Engineer: The target is a zinc-binding protein with this sequence: MMSIGILPCQGSSNTGMMTNKVTLNKVDGKEFKTVCALGLPLGIEGIIKNAKSNEGFVALNGCPIKCASKALLSVGIDDFKEITVTDLGIQKNGNMKDETGIEKLSDKLDEVVESLRKIQ

The starting nanobody, numbered sequentially along its chain, is: QVQLVESGGGLVQPGGSLRLSCAASGFIFSRIFMNWYRQVPGQGLEWVTSILDSGITNYADSVKGRFTVSRDNPKSTVSLQMNSLKPEDTGVYYCMAFDFYSDEPPHWGQGTQVTVSS

In silico complex, binder last:
């Protein structure tokens, strides 16, 4: 069974928080696992080793700075799928409880992980 | 505009050493993550090492303990000291950089050849 690491954005905006919410609903500890985006650029060996045990990756970025994608790149993980919430037409604001567009993000995540499963 | 130029490649025997350099221009160098990749014949690009703007380093398992990456921010350079070289280290070595605060894609150098052969 292929394991897919999902990296949510660590930001406190609506778009950042939505990446965490959809990740929480998707992970099962078997096929879909969360990866700590913060520990990667900090060089935390155990977190890096655990991240690299996955066979596929999805970076969920809350904005065009793409912190989750950059975290993967900082430890040499460069083959990953990338979703940036603002590319889906969802406007960034400071209201962490604003879930406008979350279904669109959830649907995009499902589409992307299905594409990774078909590459076998 | 922005530019990365690698140097220091060459032919060495197994067990030998080389020091690669990557000169960066057009960047705010204190903001960039610098990386070394290599193109092994018949394979895609393989990540070798990263050095973050903070100076934190990460290494691929295949080079850990043999390779040391360092940066010199005043000179806008990153160096890769390669010791105990093996034939499987043969390839074209590229530096790659991205600015953590920018939405621009990573920038790549032109590469420098490293050949480890008796």
């Amino acid at each position: 069974m292929m394991s897919i690491g999902i990296l949510p954005c660590q930001g406190s905006s609506n778009t950042g928080m939505m990446t965490n919410k959809v990740t929480l609903n998707k992970v099962d500890g078997k096929e879909f696992k969360t990866v700590c985006a913060l520990g990667l650029p900090l060089g935390i060996e155990g977190i890096i080793k655990n991240a690299k045990s996955n066979e596929g990756f999805v970076a969920l970025n809350g904005c065009p700075i793409k912190c989750a994608s950059k975290a993967l790149l900082s430890v040499g993980i460069d083959d990953f799928k990338e979703i940036t919430v603002t590319d889906l037409g969802i406007q960034k604001n400071g209201n962490m409880k604003d879930e406008t567009g979350i279904e669109k993000l959830s649907d995009k995540l499902d589409e992307v992980v299905e594409s990774l499963r078909k590459i076998q | 505009q922005v530019q990365l130029v690698e140097s220091g490649g060459g032919l060495v025997q197994p067990g030998g050493s080389l020091r690669l350099s990557c000169a960066a221009s057009g960047f705010i160098f204190s903001r960039i993550f610098m990386n070394w990749y290599r193109q092994v014949p018949g394979q895609g690009l393989e990540w070798v090492t990263s050095i973050l703007d903070s100076g934190i380093t990460n290494y691929a398992d295949s080079v850990k303990g043999r390779f040391t990456v360092s940066r010199d921010n005043p000179k806008s350079t990153v160096s890769l000291q390669m010791n105990s070289l093996k034939p499987e280290d043969t390839g074209v070595y590229y530096c790659m950089a991205f600015d953590f605060y920018s939405d621009e894609p990573p920038h790549w150098g032109q590469g420098t050849q490293v050949t480890v052969s008796s």

Analyst: Every structure and outcome here comes from computational prediction, with nothing measured in a lab.

Engineer: The first round combines S50→I, N58→D and F100→H in the binder. Is that an upgrade for binding?

Analyst: No, it's a predicted downgrade. In the starting binder, S50 hydrogen-bonds to the backbone of target S74, and N58 only grazes the target. Binder F100 lies against target K70 and bonds to it through its own backbone. The variant has no reliable placement, and no single replacement can be blamed. The starting design remains the parent, the best so far.

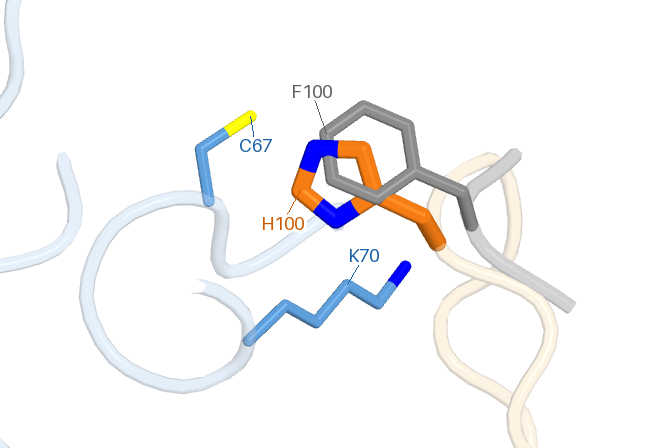
F100→H is overlaid on the parent's pose, with the old side chain gray, the new one orange, and target C67 and K70 blue. The close-ups each come from a single predicted structure, whose polar contacts are dashed; the text follows the consensus of the predictions, so the two can differ.

Engineer: F98→T, S102→E and D103→L together: good idea or bad idea?

Analyst: Bad idea; predicted binding drops. All three sit in the binder's CDR3 loop. F98 rests on target K70 and L73, the S102 backbone bonds to target K70, and D103 leans on target P64. The variant's contacts are too uncertain to say which change matters.

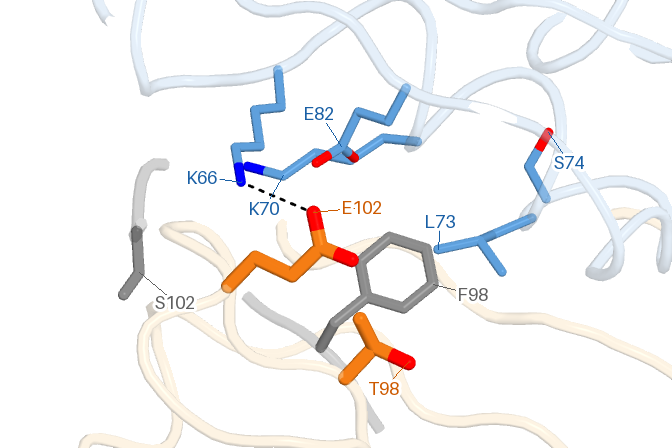
F98→T and S102→E are shown with target K66, K70, L73, S74 and E82.

Engineer: Is D99→G likely to harm binding?

Analyst: No, it's predicted to be neutral, so the parent stays. This CDR3 residue hydrogen-bonds to target K70 through its backbone, which glycine can do too. Neighboring F100 stops packing against that lysine, at no apparent net cost.

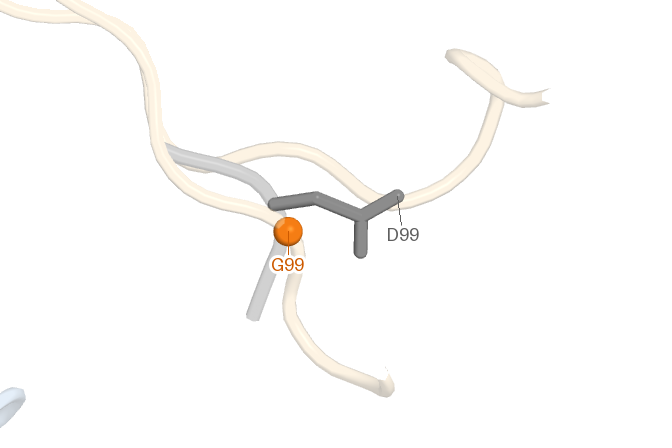
D99→G is shown with no target residue close enough to draw.

Engineer: How would binding shift if the binder took on F33→N?

Analyst: It would be expected to weaken. F33, in CDR1, sits against target S74, and the asparagine variant cannot be placed with confidence. A small polar amide may cover that spot less well than a ring, at least in this parent.

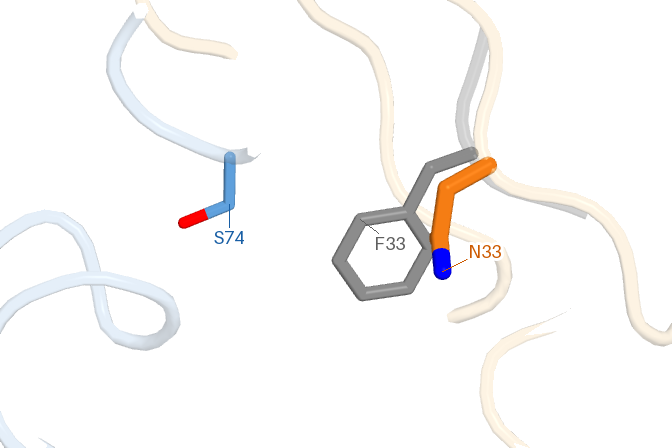
F33→N is shown beside target S74.

Engineer: Is binding diminished in the I56→M variant?

Analyst: Yes, diminished in the prediction. I56, in CDR2, makes a hydrophobic contact with target L42. Methionine is also hydrophobic, though longer and more flexible, but the variant yields no dependable contacts to explain the loss.

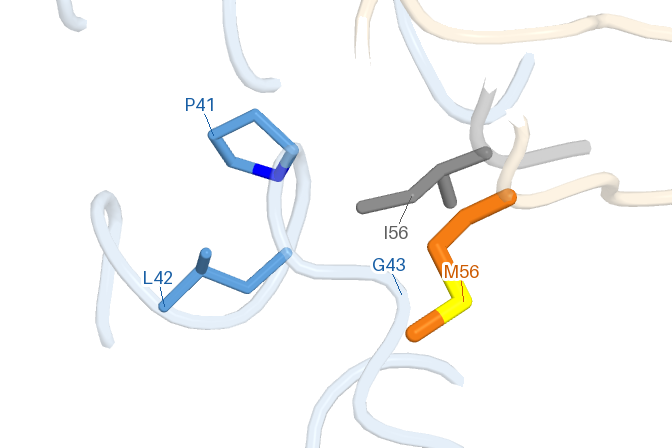
I56→M is shown near target P41, L42 and G43.

Engineer: Give me a call on I56→D: keep, cut, or indifferent?

Analyst: Keep; predicted binding improves, and this becomes the parent. Aspartate gives up the packing and only skims target L42 and G43, while binder L52 gains contact with target S74. Perhaps CDR2 settles differently, and the new contact outweighs the old.

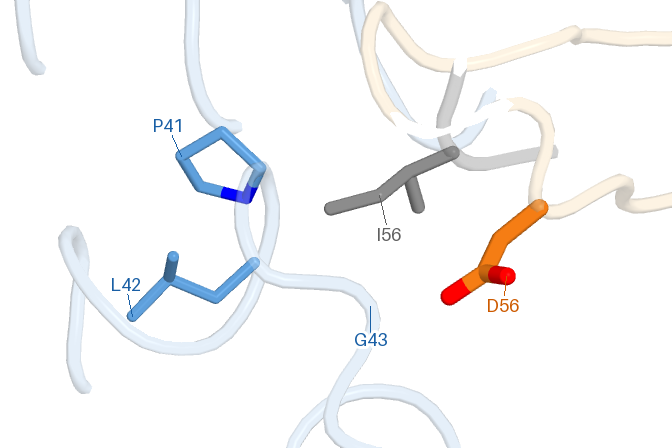
I56→D is shown near target P41, L42 and G43.

Engineer: Is D53→S an upgrade over that parent?

Analyst: No, it's modelled as a downgrade. D53, in CDR2, merely brushes target P41, yet the serine variant has no trustworthy binding position. So faint a contact doesn't explain the result.

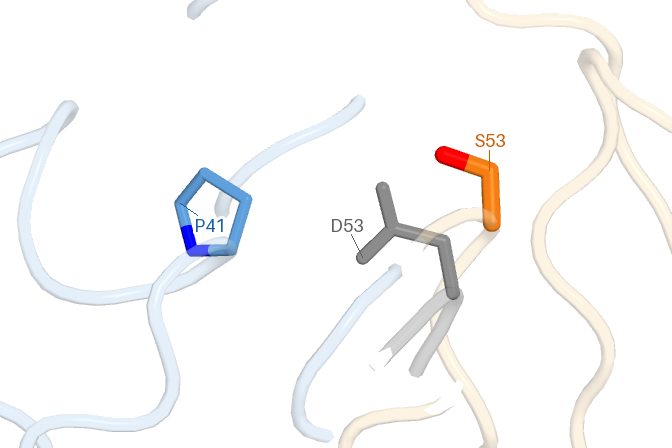
D53→S is shown beside target P41.

Engineer: S50→E, L52→F and D103→S: good idea or bad idea?

Analyst: Bad idea; predicted binding drops steeply. Binder S50 and L52 both meet target S74, through a hydrogen bond and packing respectively, and binder D103 meets target P64. The variant's placement is unresolved. Two larger side chains might crowd the same spot, but their effects can't be separated from the third replacement.

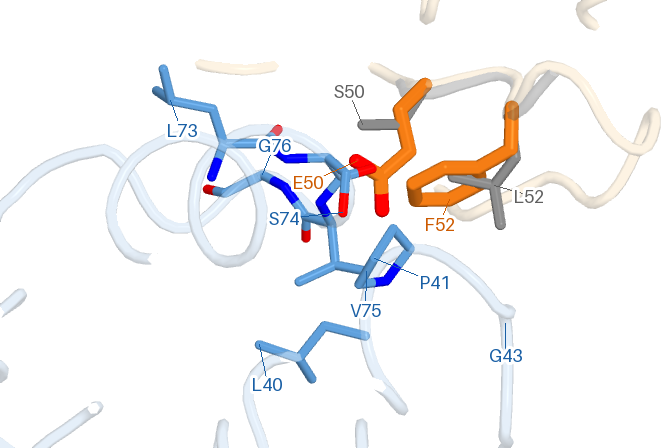
L52→F and S50→E are overlaid on the parent's pose, among target residues including P41, L73, S74 and V75.

Engineer: Is D99→S likely to be harmful?

Analyst: No, it's predicted to be highly beneficial, and it joins D56 in the new parent. Serine keeps the same backbone bond to target K70, so the contacts don't account for the gain. Since glycine brings no benefit over aspartate, losing the charge seems insufficient. The small hydroxyl side chain may help shape CDR3.

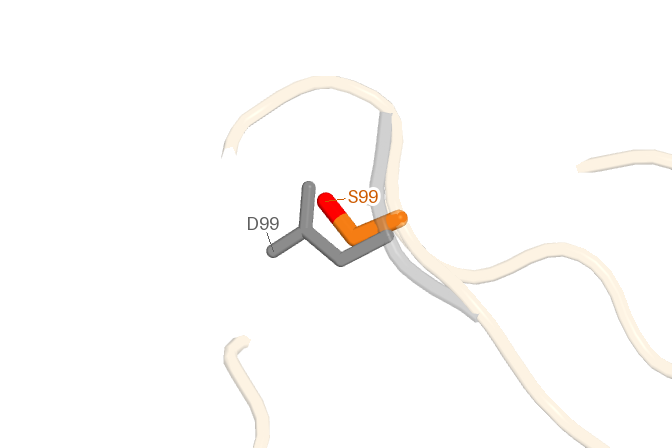
D99→S is shown with no target residue within drawing range.

Engineer: How would binding shift with F33→N, M34→V and D56→I together?

Analyst: It would be expected to strengthen, and all three pass into the parent. In CDR1, F33 had been resting on target P41 and S74, whereas N33 has no lasting contact. Position 34 has none before or after. The restored I56 meets target L42 again, and binder N58 gains a hydrogen bond to the backbone of target S74. N33 and I56 each lose in earlier single comparisons, so context may matter, but this round can't assign credit.

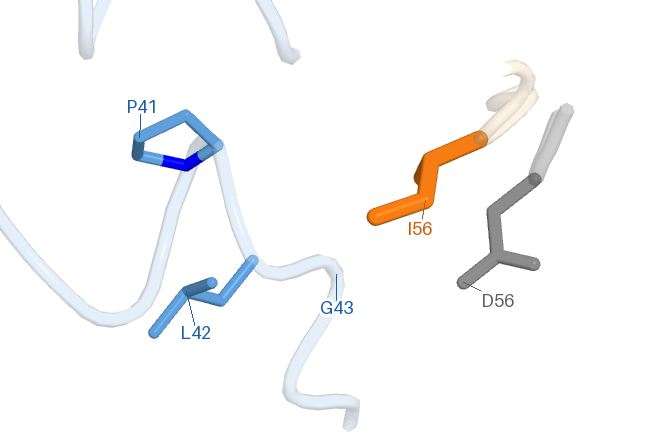
D56→I is shown near target P41, L42 and G43.

Engineer: Is binding diminished with S99→G?

Analyst: Yes, predicted binding is greatly diminished. The parent's S99 backbone bonds to target K70, while the glycine variant finds no convincing placement. Glycine can match aspartate here yet falls far short of serine, which fits the idea that serine supports a useful loop shape.

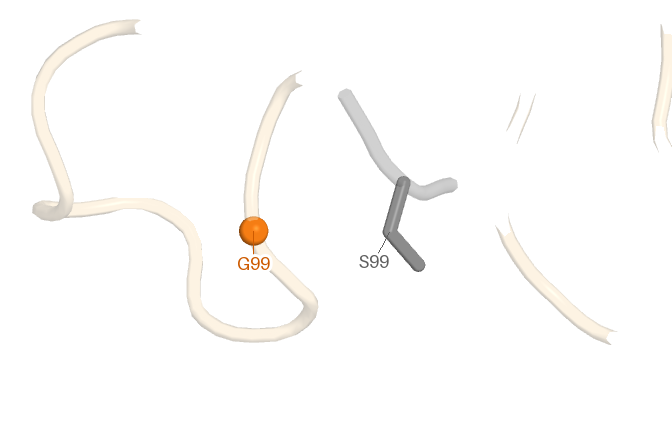
S99→G is overlaid on the parent's pose, with no target residue near enough to draw.

Engineer: Your call on V34→M: keep, cut, or indifferent?

Analyst: Cut; computed binding worsens. Neither residue has a steady hold on the target, but with methionine, binder N35 and S50 lose their hydrogen bonds to the backbones of target L73 and S74, respectively. This isolates V34 as a contributor to the parent, probably through how it positions nearby binder residues.

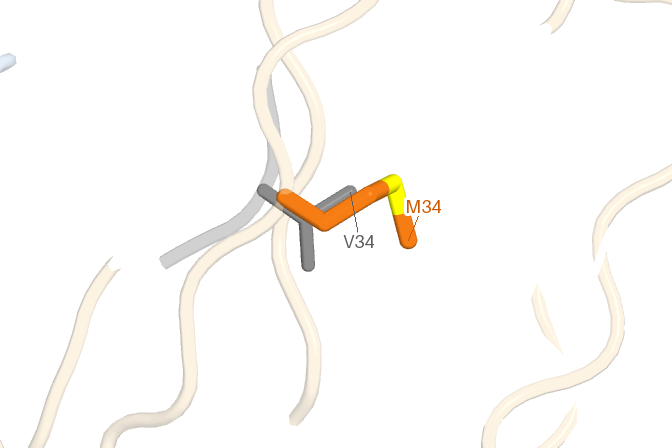
V34→M is shown with no target residue close enough to include.

Engineer: Is F98→T alone an upgrade over the parent?

Analyst: No, it's a large predicted downgrade. The F98 ring spans target K70, L73 and S74, all on a helix. Threonine scarcely reaches L73, and binder N35 loses its bond to that residue's backbone. The short side chain seems unable to cover this face of the helix.

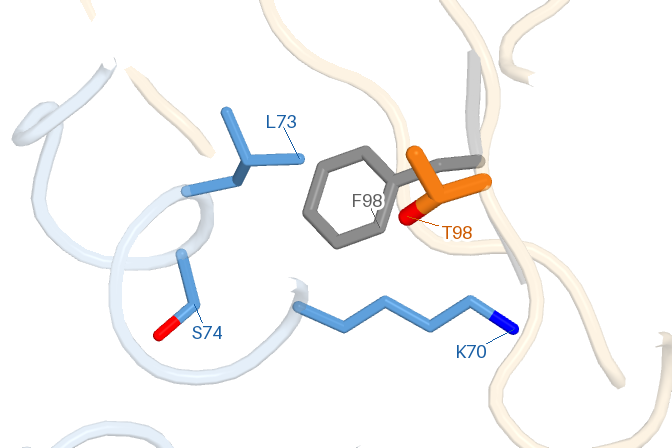
F98→T is shown with target K70, L73 and S74.

Engineer: F100→Q: good idea or bad idea?

Analyst: Bad idea; expected affinity falls sharply. Binder F100 lies against both target P41 and K70, while glutamine retains only K70. A broad nonpolar ring probably suits the proline ring and lysine's hydrocarbon stem better than a polar amide does.

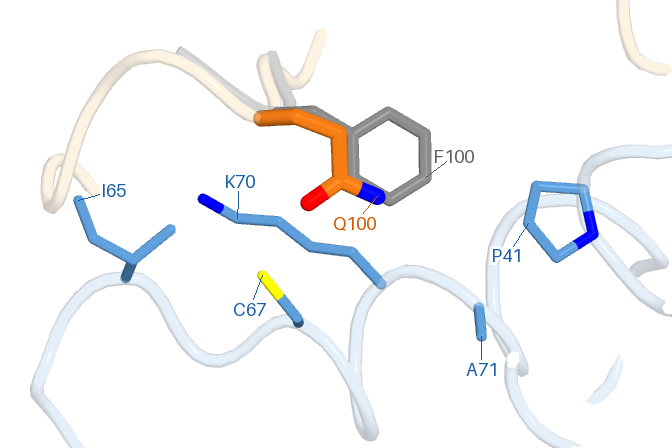
F100→Q is shown with target P41, I65, C67, K70 and A71.

Engineer: Is L52→D likely to harm binding?

Analyst: Yes, it's predicted to be very harmful. Binder L52 nestles against target P41 and S74, and the variant's contacts can't be established. Aspartate offers less nonpolar surface and may put a charge where shedding water is costly.

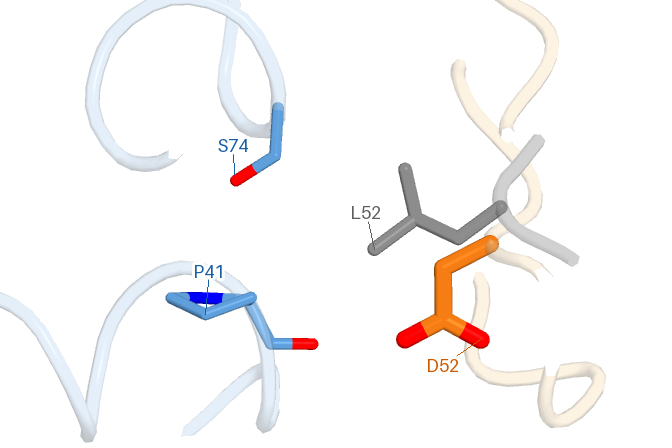
L52→D is shown with target P41 and S74.

Engineer: How would binding shift with F98→P?

Analyst: It would be expected to weaken greatly. The ring covering target K70, L73 and S74 is gone, and no reliable arrangement emerges. Proline could also distort CDR3, but threonine's similar result points to the missing ring as a shared cause.

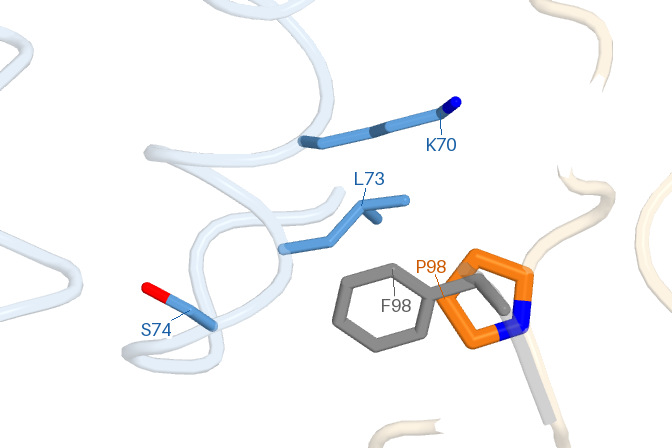
F98→P is overlaid on the parent's pose beside target K70, L73 and S74.

Engineer: Is binding diminished in the F100→R variant?

Analyst: Yes, severely diminished in the prediction. The ring's contacts with target P41 and K70 give way to an uncertain placement. Arginine might repel the lysine, though uncharged glutamine also fares badly, so lost nonpolar packing is the simpler inference.

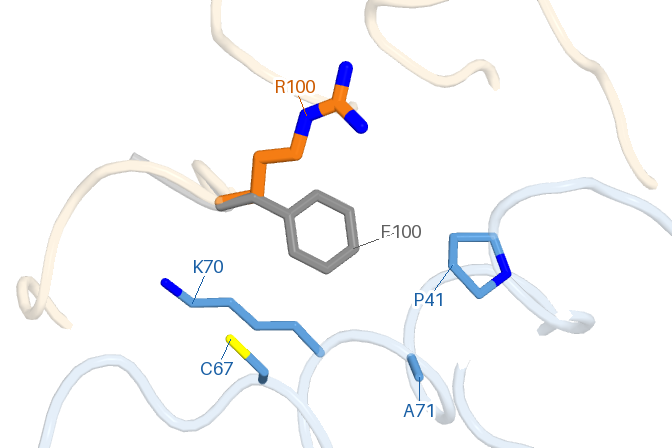
F100→R is shown with target P41, C67, K70 and A71.

Engineer: Give me a call on I28→T, S99→G and Y101→F together: keep, cut, or indifferent?

Analyst: Cut; modelled binding is far worse. Binder position 28, in CDR1, makes no stable contact either way. G99 keeps the backbone bond to target K70, and binder F100 gains one. F101 grazes target I65 and K70, where tyrosine has no steady contact. None of that explains the drop. S99→G is the main suspect, since it does heavy damage alone.

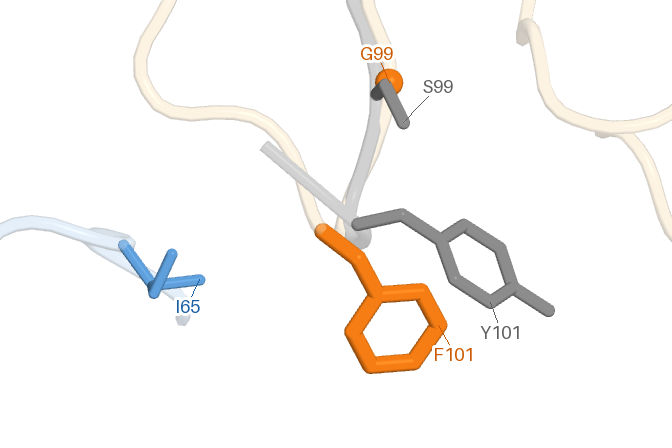
S99→G and Y101→F are shown with target I65.

Engineer: Which design comes out best overall?

Analyst: The parent carrying F33→N, M34→V and D99→S, with position 56 back at isoleucine. It is predicted to bind far better than the start, with a confidently modelled interface. Its sequence is: QVQLVESGGGLVQPGGSLRLSCAASGFIFSRINVNWYRQVPGQGLEWVTSILDSGITNYADSVKGRFTVSRDNPKSTVSLQMNSLKPEDTGVYYCMAFSFYSDEPPHWGQGTQVTVSS

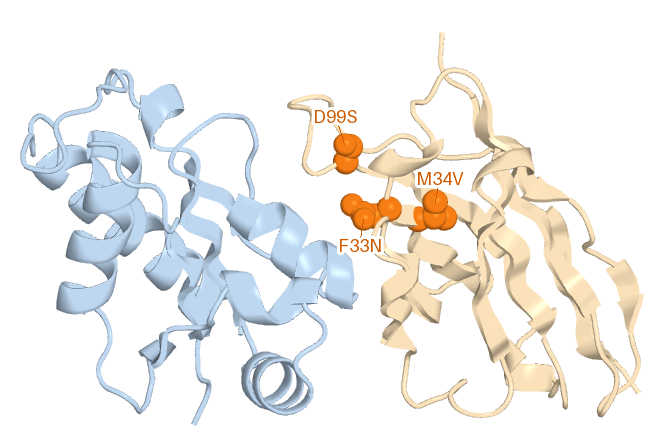
The whole final complex is shown with the target pale blue, the binder pale orange, and side chains that differ from the start as orange spheres.

Engineer: What does this target want from a binder?

Analyst: The predictions favor nonpolar cover over the target helix bearing K70, L73 and S74, and over P41 in a nearby target loop. Phenylalanines at binder positions 98 and 100 and leucine at 52 supply it. Around them, binder N35, S50 and N58 hydrogen-bond to the helix backbone, while the backbones of binder S99 and S102 hold target K70. Serine at 99 and valine at 34 are favored, apparently for shaping the binder.

Binder I56 meets target L42, though aspartate does better there in an earlier parent, and binder D103 meets target P64. In the framework, Y37 bonds to target D78 and W47 covers target V75 and G76, but neither is tested by a replacement. N33 shows no benefit of its own.

The predictions argue against trading the rings at 98 and 100 for the small, polar or charged residues tried, and against aspartate at 52, serine at 53, methionine at 34 or 56, and glycine in place of S99. Larger residues at 50 are suspect too, though they appear only alongside other replacements.